# Shaping a minibinder against an 8-oxo-dGTP diphosphatase

Our target is an 8-oxo-dGTP diphosphatase from the PVC group of bacteria, possibly one domain of a larger protein.

Here is its sequence: MIRQFVSTCYIVDQEKFLLLFHLKHKKWVAPGGHVEANETPSEAARREVREETGLEIVFLHQENLWFEDWNAKSIERPFSCLLESVPAIGNEPAHQHIDFIFVAKPVGGTLTDGKWFTVNEMSELEVFPDTPKMAQTVARTVDFETPVQNI

We begin with this 91-residue helical minibinder: SSPELAHNPAFTQAAADAYMRLAARGASADSPEASREFEGLQRQFGLTDSHLDDLREIDRFFAEYRRENPGASDAEKAGWLARNVKRYYSM

On the target, the site includes a stretch from L20 to K26 that mixes hydrophobic side chains with histidines and lysines, and a strand carrying H34. A helix supplies the acidic E48, E51 and E52, while loops present E36, N91, E92 and D113.

None of these binders has been made or assayed, so every structure and binding effect is a prediction. We compare each variant with the baseline, the best design so far.

## The ends of the binder

With E57K/M91I, predicted affinity falls. E57, on binder helix 4, forms a salt bridge with target K26, and lysine finds no lasting partner there. At the tail, isoleucine sits more snugly against target H22 and H25 than methionine does. The lost charge pair is the likelier cause, though the mutations come together.

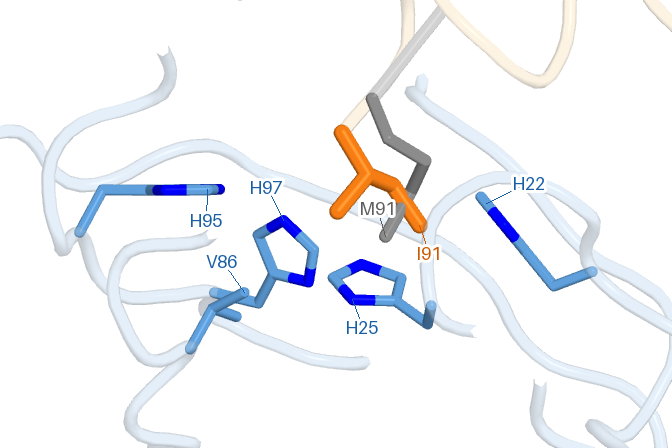
M91I near target H22, H25, H95 and H97, with the old side chain gray, the new one orange and target residues blue. The close-ups each come from a single predicted structure, whose polar contacts are dashed; the text goes by what most predictions agree on, which may be fewer bonds.

P3V is predicted to strengthen binding and gives us a new baseline. Proline, early in helix 1, has no stable contact, whereas valine rests against target H34. Nearby hydrogen bonds also shift, but a small hydrophobic group meeting the histidine ring is a plausible source of the gain.

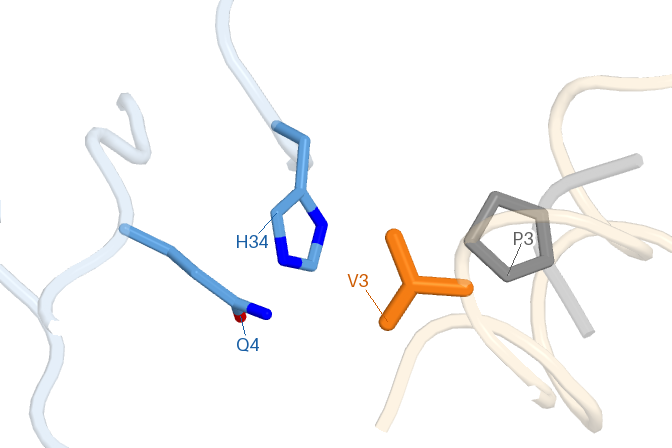
P3V beside target Q4 and H34.

H7N/R87E/Y88R underperforms badly in silico, and the binder can no longer be placed reliably. In the baseline, H7 hydrogen-bonds to target E36, R87 pairs with target E52, and Y88 lies against target L23 and K24. Putting a negative charge opposite E52 looks damaging, but we cannot separate the three effects.

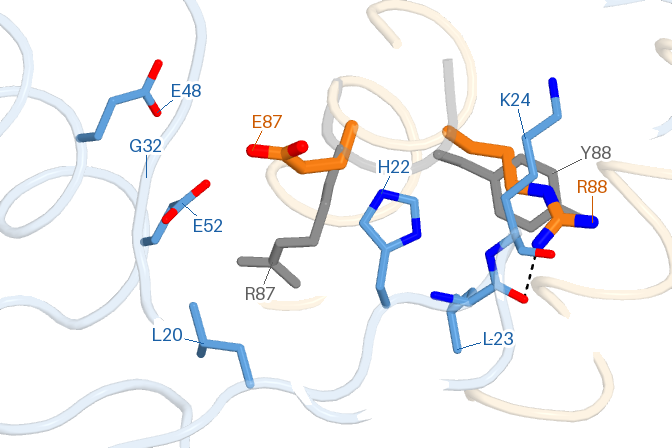
R87E/Y88R with target H22, L23, K24 and E52.

For S2D/V3T/E64K, predicted binding is stronger, and all three mutations carry forward. D2 forms a salt bridge with target K24, despite sitting near the target's like-charged E92. T3 gives up the contact with target H34, although binder S90 gains a backbone hydrogen bond there, and position 64 stays off the interface. The new charge pair may outweigh the lost packing.

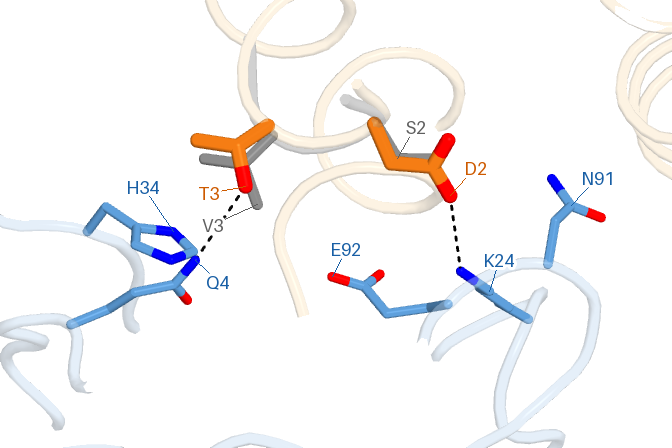
S2D/V3T with target K24, H34 and E92.

Predicted affinity rises with T3V/R25L/S90D, which becomes the baseline. Valine returns to target H34, and D90, in the tail, hydrogen-bonds to both the backbone and the side chain of that histidine. Position 25, on helix 2, has no target partner before or after. Engaging H34 from both ends of the binder may explain the improvement.

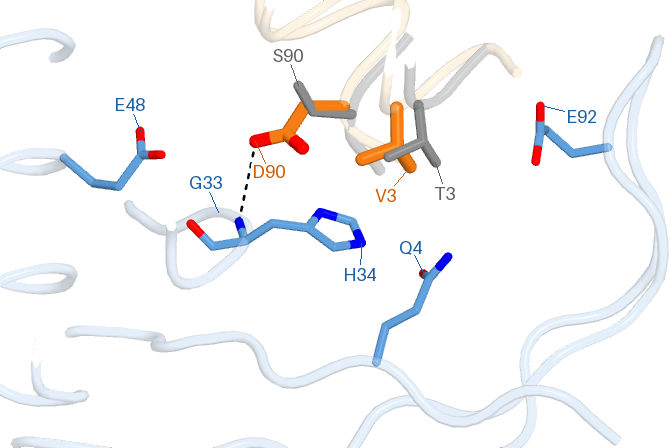
S90D and T3V with target G33, H34 and E48.

## The helices and the charged face

E39R leaves predicted affinity essentially unchanged, so the baseline stands. Neither side chain at this helix 3 position holds a contact with the target, which probably explains why reversing the charge matters so little.

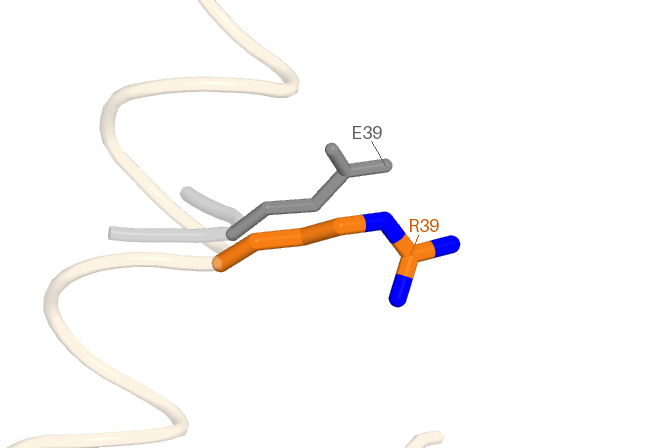
E39R, with no target residue close enough to draw.

E57Q/F61V is predicted to weaken binding sharply. On helix 4, neutral glutamine loses the salt bridge to target K26. Phenylalanine spans target L23 and K26, while the smaller valine reaches only L23. Both mutations let go of the same lysine, suggesting that it is an important anchor.

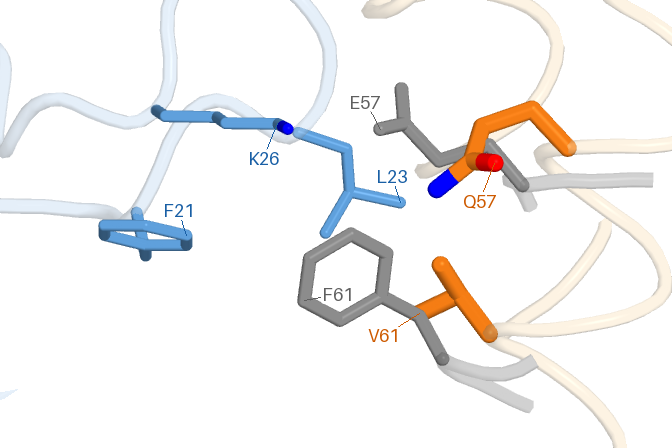
E57Q/F61V with target F21, L23 and K26.

With E57S/R87K/D90E, predicted affinity falls steeply. Serine cannot keep the salt bridge to target K26. On helix 5, K87 still pairs with target E52 but loses arginine's contacts with target D113 and L20. E90 holds on to target H34, yet its longer side chain brings negative charge near target E36 and E52 as well as E48. Any of these could contribute.

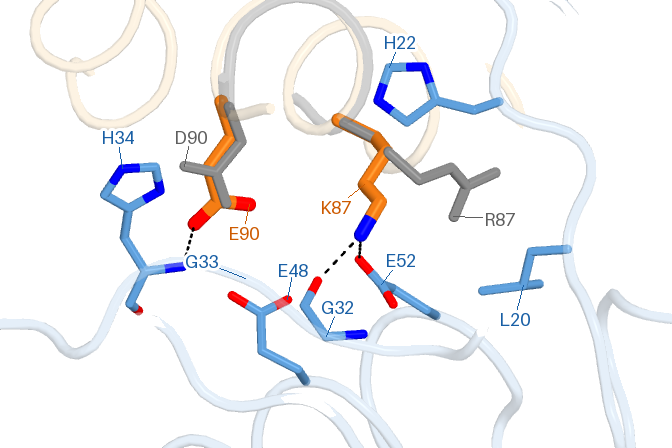
R87K/D90E with target L20, H22, H34, E48 and E52.

A78R performs about as well as the baseline in silico and is not kept. Although it lies on helix 5, which supplies many contacts, this position engages the target with neither alanine nor arginine.

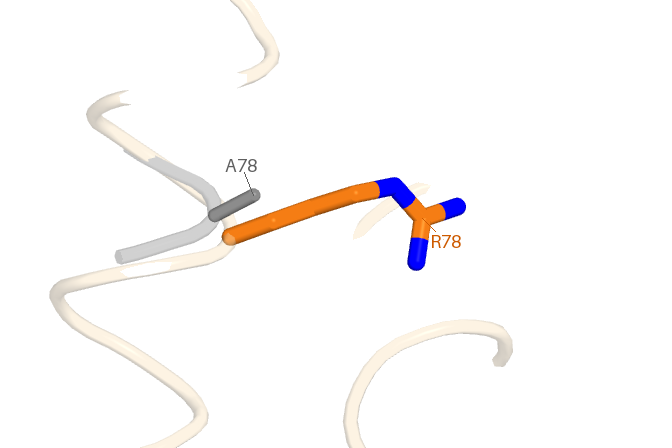
A78R, with no target residue near enough to appear.

Predicted binding is weaker for S50Q/D54N/R87K. Q50 loses serine's hydrogen bond to target N91, and N54 gives up a glancing contact with target K24. K87 again keeps target E52 while missing D113 and L20. Arginine's broad guanidinium group may be better at spanning two carboxylates, though we never see R87K alone.

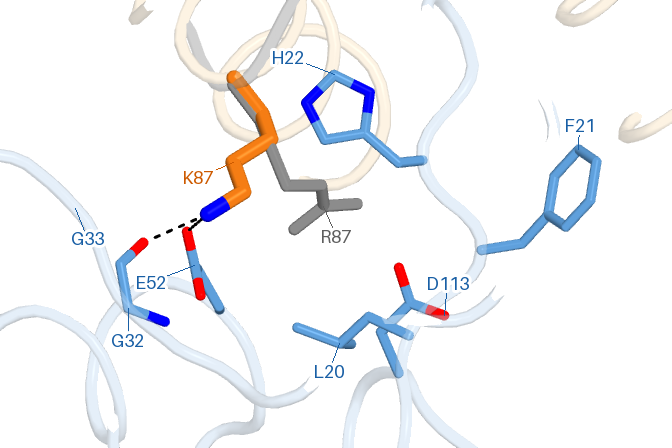
R87K with target L20, H22, E52 and D113.

T48V/R83A/D90R underperforms in silico. Valine lacks the hydroxyl with which loop residue T48 can hydrogen-bond to target N91, and alanine removes helix 5's salt bridge from R83 to target D113. R90 gains salt bridges with target E48 and E52 but surrenders the hydrogen bonds to H34. Apparently the new charge pairs do not cover the combined losses.

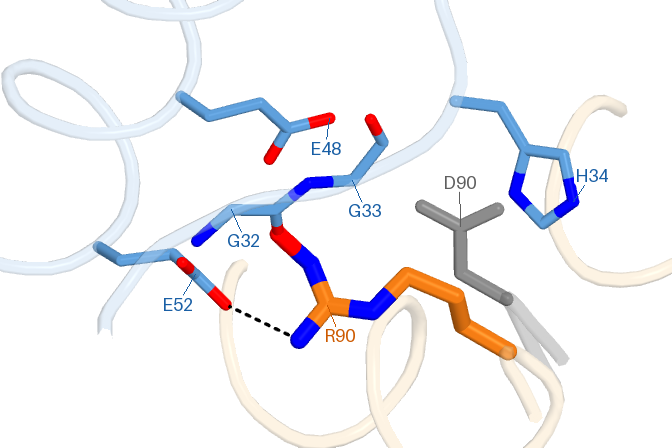
D90R with target H34, E48 and E52.

## The termini and the contacts between them

Predicted affinity falls with D2N/V3Y. Asparagine preserves the contacts with target E92, but without a charge it loses the salt bridge to target K24. Tyrosine still meets target H34, so its extra bulk brings no new partner. Binder R87 also slips away from target L20.

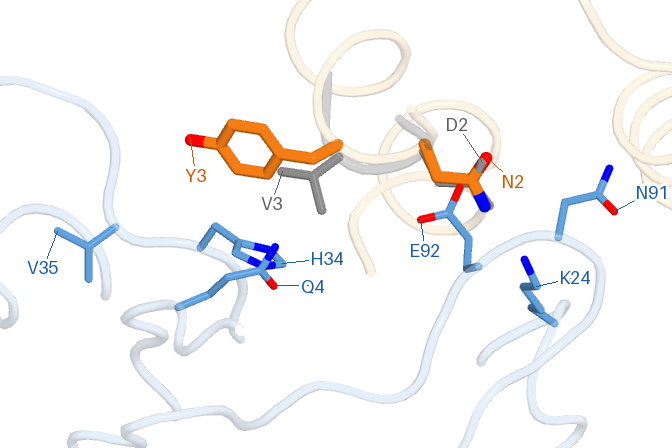
D2N/V3Y with target K24, H34 and E92.

For S1R/T48N/R83Y, predicted binding is much weaker. R1 gains a backbone hydrogen bond to target E92, and N48 keeps a hydrogen bond to target N91, though with less packing. Y83 leans on target E52 but cannot form the salt bridge to D113, and binder D90 loses its bond to the backbone of target H34. The missing charge at 83 is a reasonable suspect, although it does not by itself explain the size of the drop.

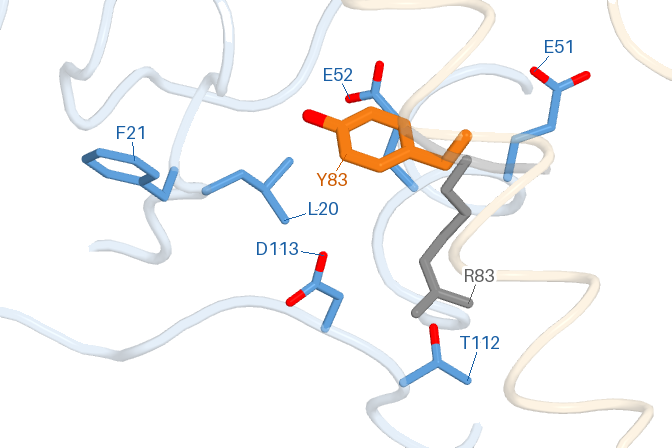
R83Y with target E51, E52 and D113.

V3W/F61A/D90G is predicted to weaken binding greatly. Tryptophan stays against target H34, but glycine keeps only a backbone hydrogen bond there, and neighbouring binder M91 loses its hold on target H25, H95 and H97. A61 touches target L23 without reaching K26. A looser tail and thinner packing on helix 4 may both matter.

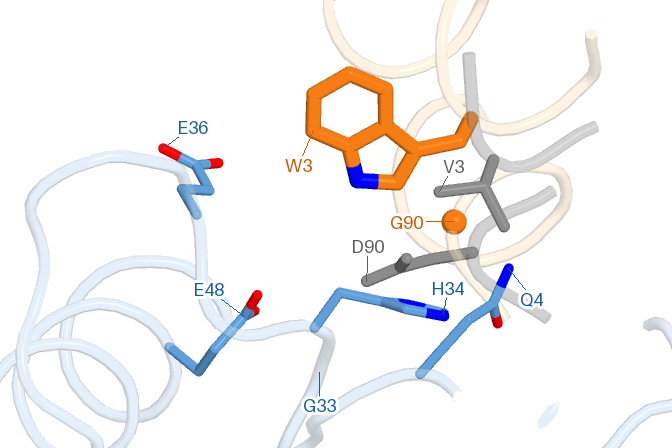
D90G and V3W with target G33, H34 and E36.

With M91G, predicted affinity holds about level, and the baseline stays. Methionine's packing against target K24 and H25 disappears, as do its backbone bonds to H95 and H97. The tail instead makes backbone hydrogen bonds to target H25 and H34, which may compensate.

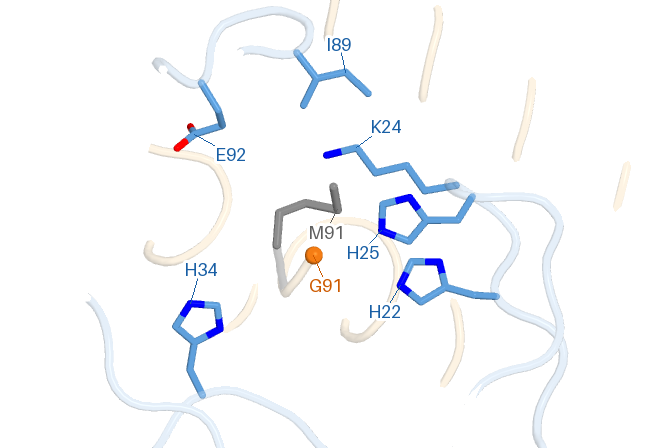
M91G with target H22, K24 and H25.

S1K/D2H/N84V underperforms by a wide margin in silico. K1 finds no steady partner, and H2 replaces the salt bridge to target K24 with a hydrogen bond. V84 still touches target L23, but binder R83 loses target D113 and binder R87 loses target L20. A β-branched valine might disturb how helix 5 sits, though this variant cannot establish that.

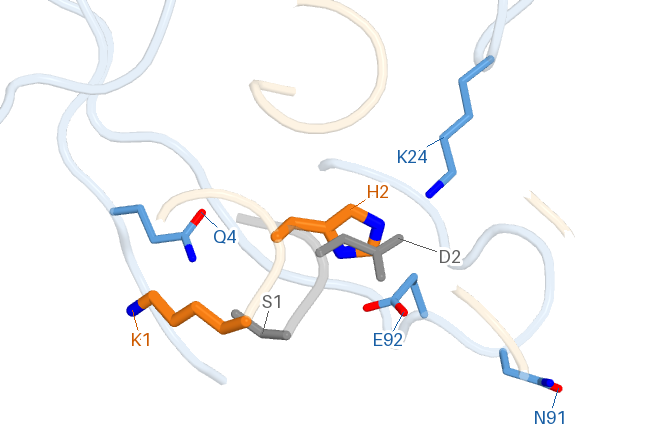
S1K/D2H with target K24, N91 and E92.

A82V/M91Q outperforms the baseline in silico, and both mutations are kept. Position 82 makes no lasting target contact either way. Glutamine settles against target H22 and H25, while binder K86 gains a salt bridge to target E48 and binder D90 meets target G33. Helix 5 and the tail seem to seat better, but neither mutation can take sole credit.

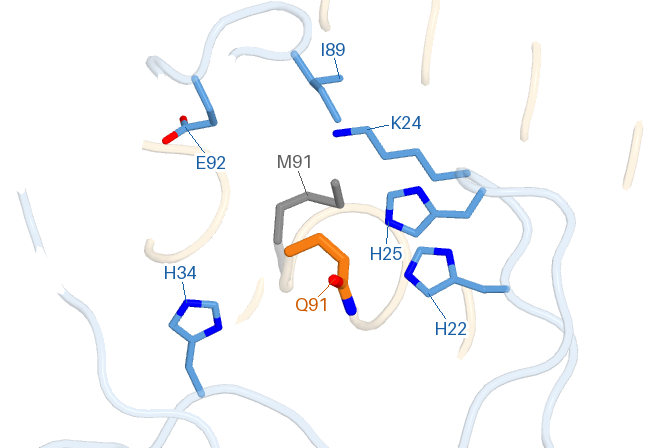
M91Q with target H22, K24 and H25.

## The whole interface

That variant is our best overall, with predicted binding far stronger than at the start. It carries S2D/P3V/R25L/E64K/A82V/S90D/M91Q, and its interface is modelled with confidence.

Here is its sequence: SDVELAHNPAFTQAAADAYMRLAALGASADSPEASREFEGLQRQFGLTDSHLDDLREIDRFFAKYRRENPGASDAEKAGWLVRNVKRYYDQ

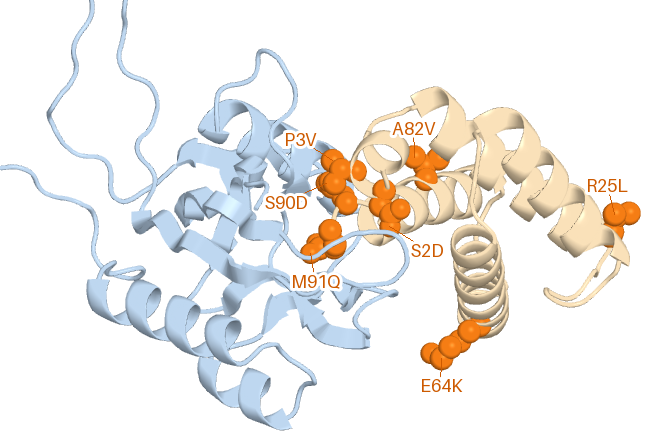
The final complex, with the target pale blue, the binder pale orange and side chains that differ from the start as orange spheres.

So what does this target want? The predictions favor arginines at binder positions 83 and 87, facing the target's acidic E52 and D113, with binder K86 beside target E48 and E51. They favor glutamate at 57 and a large hydrophobic side chain at 61 to hold target K26, while binder F61, W80, N84 and Y88 gather around target L23.

For target H34, they favor valine at 3, the only gain seen in isolation, and aspartate at 90. Small hydroxyl-bearing residues at 48 and 50 suit target N91. Aspartate at 2 accompanies the better designs, although its salt bridge to target K24 is not evident in the final model. Positions 39, 78 and 91 each tolerate a substantial change.

Because the losses all come from combined mutations, the warnings are inferences. The predictions argue against removing the charges at 57, 83 or 87, shrinking F61, or trading away the hydrogen bonds from binder D90 to target H34.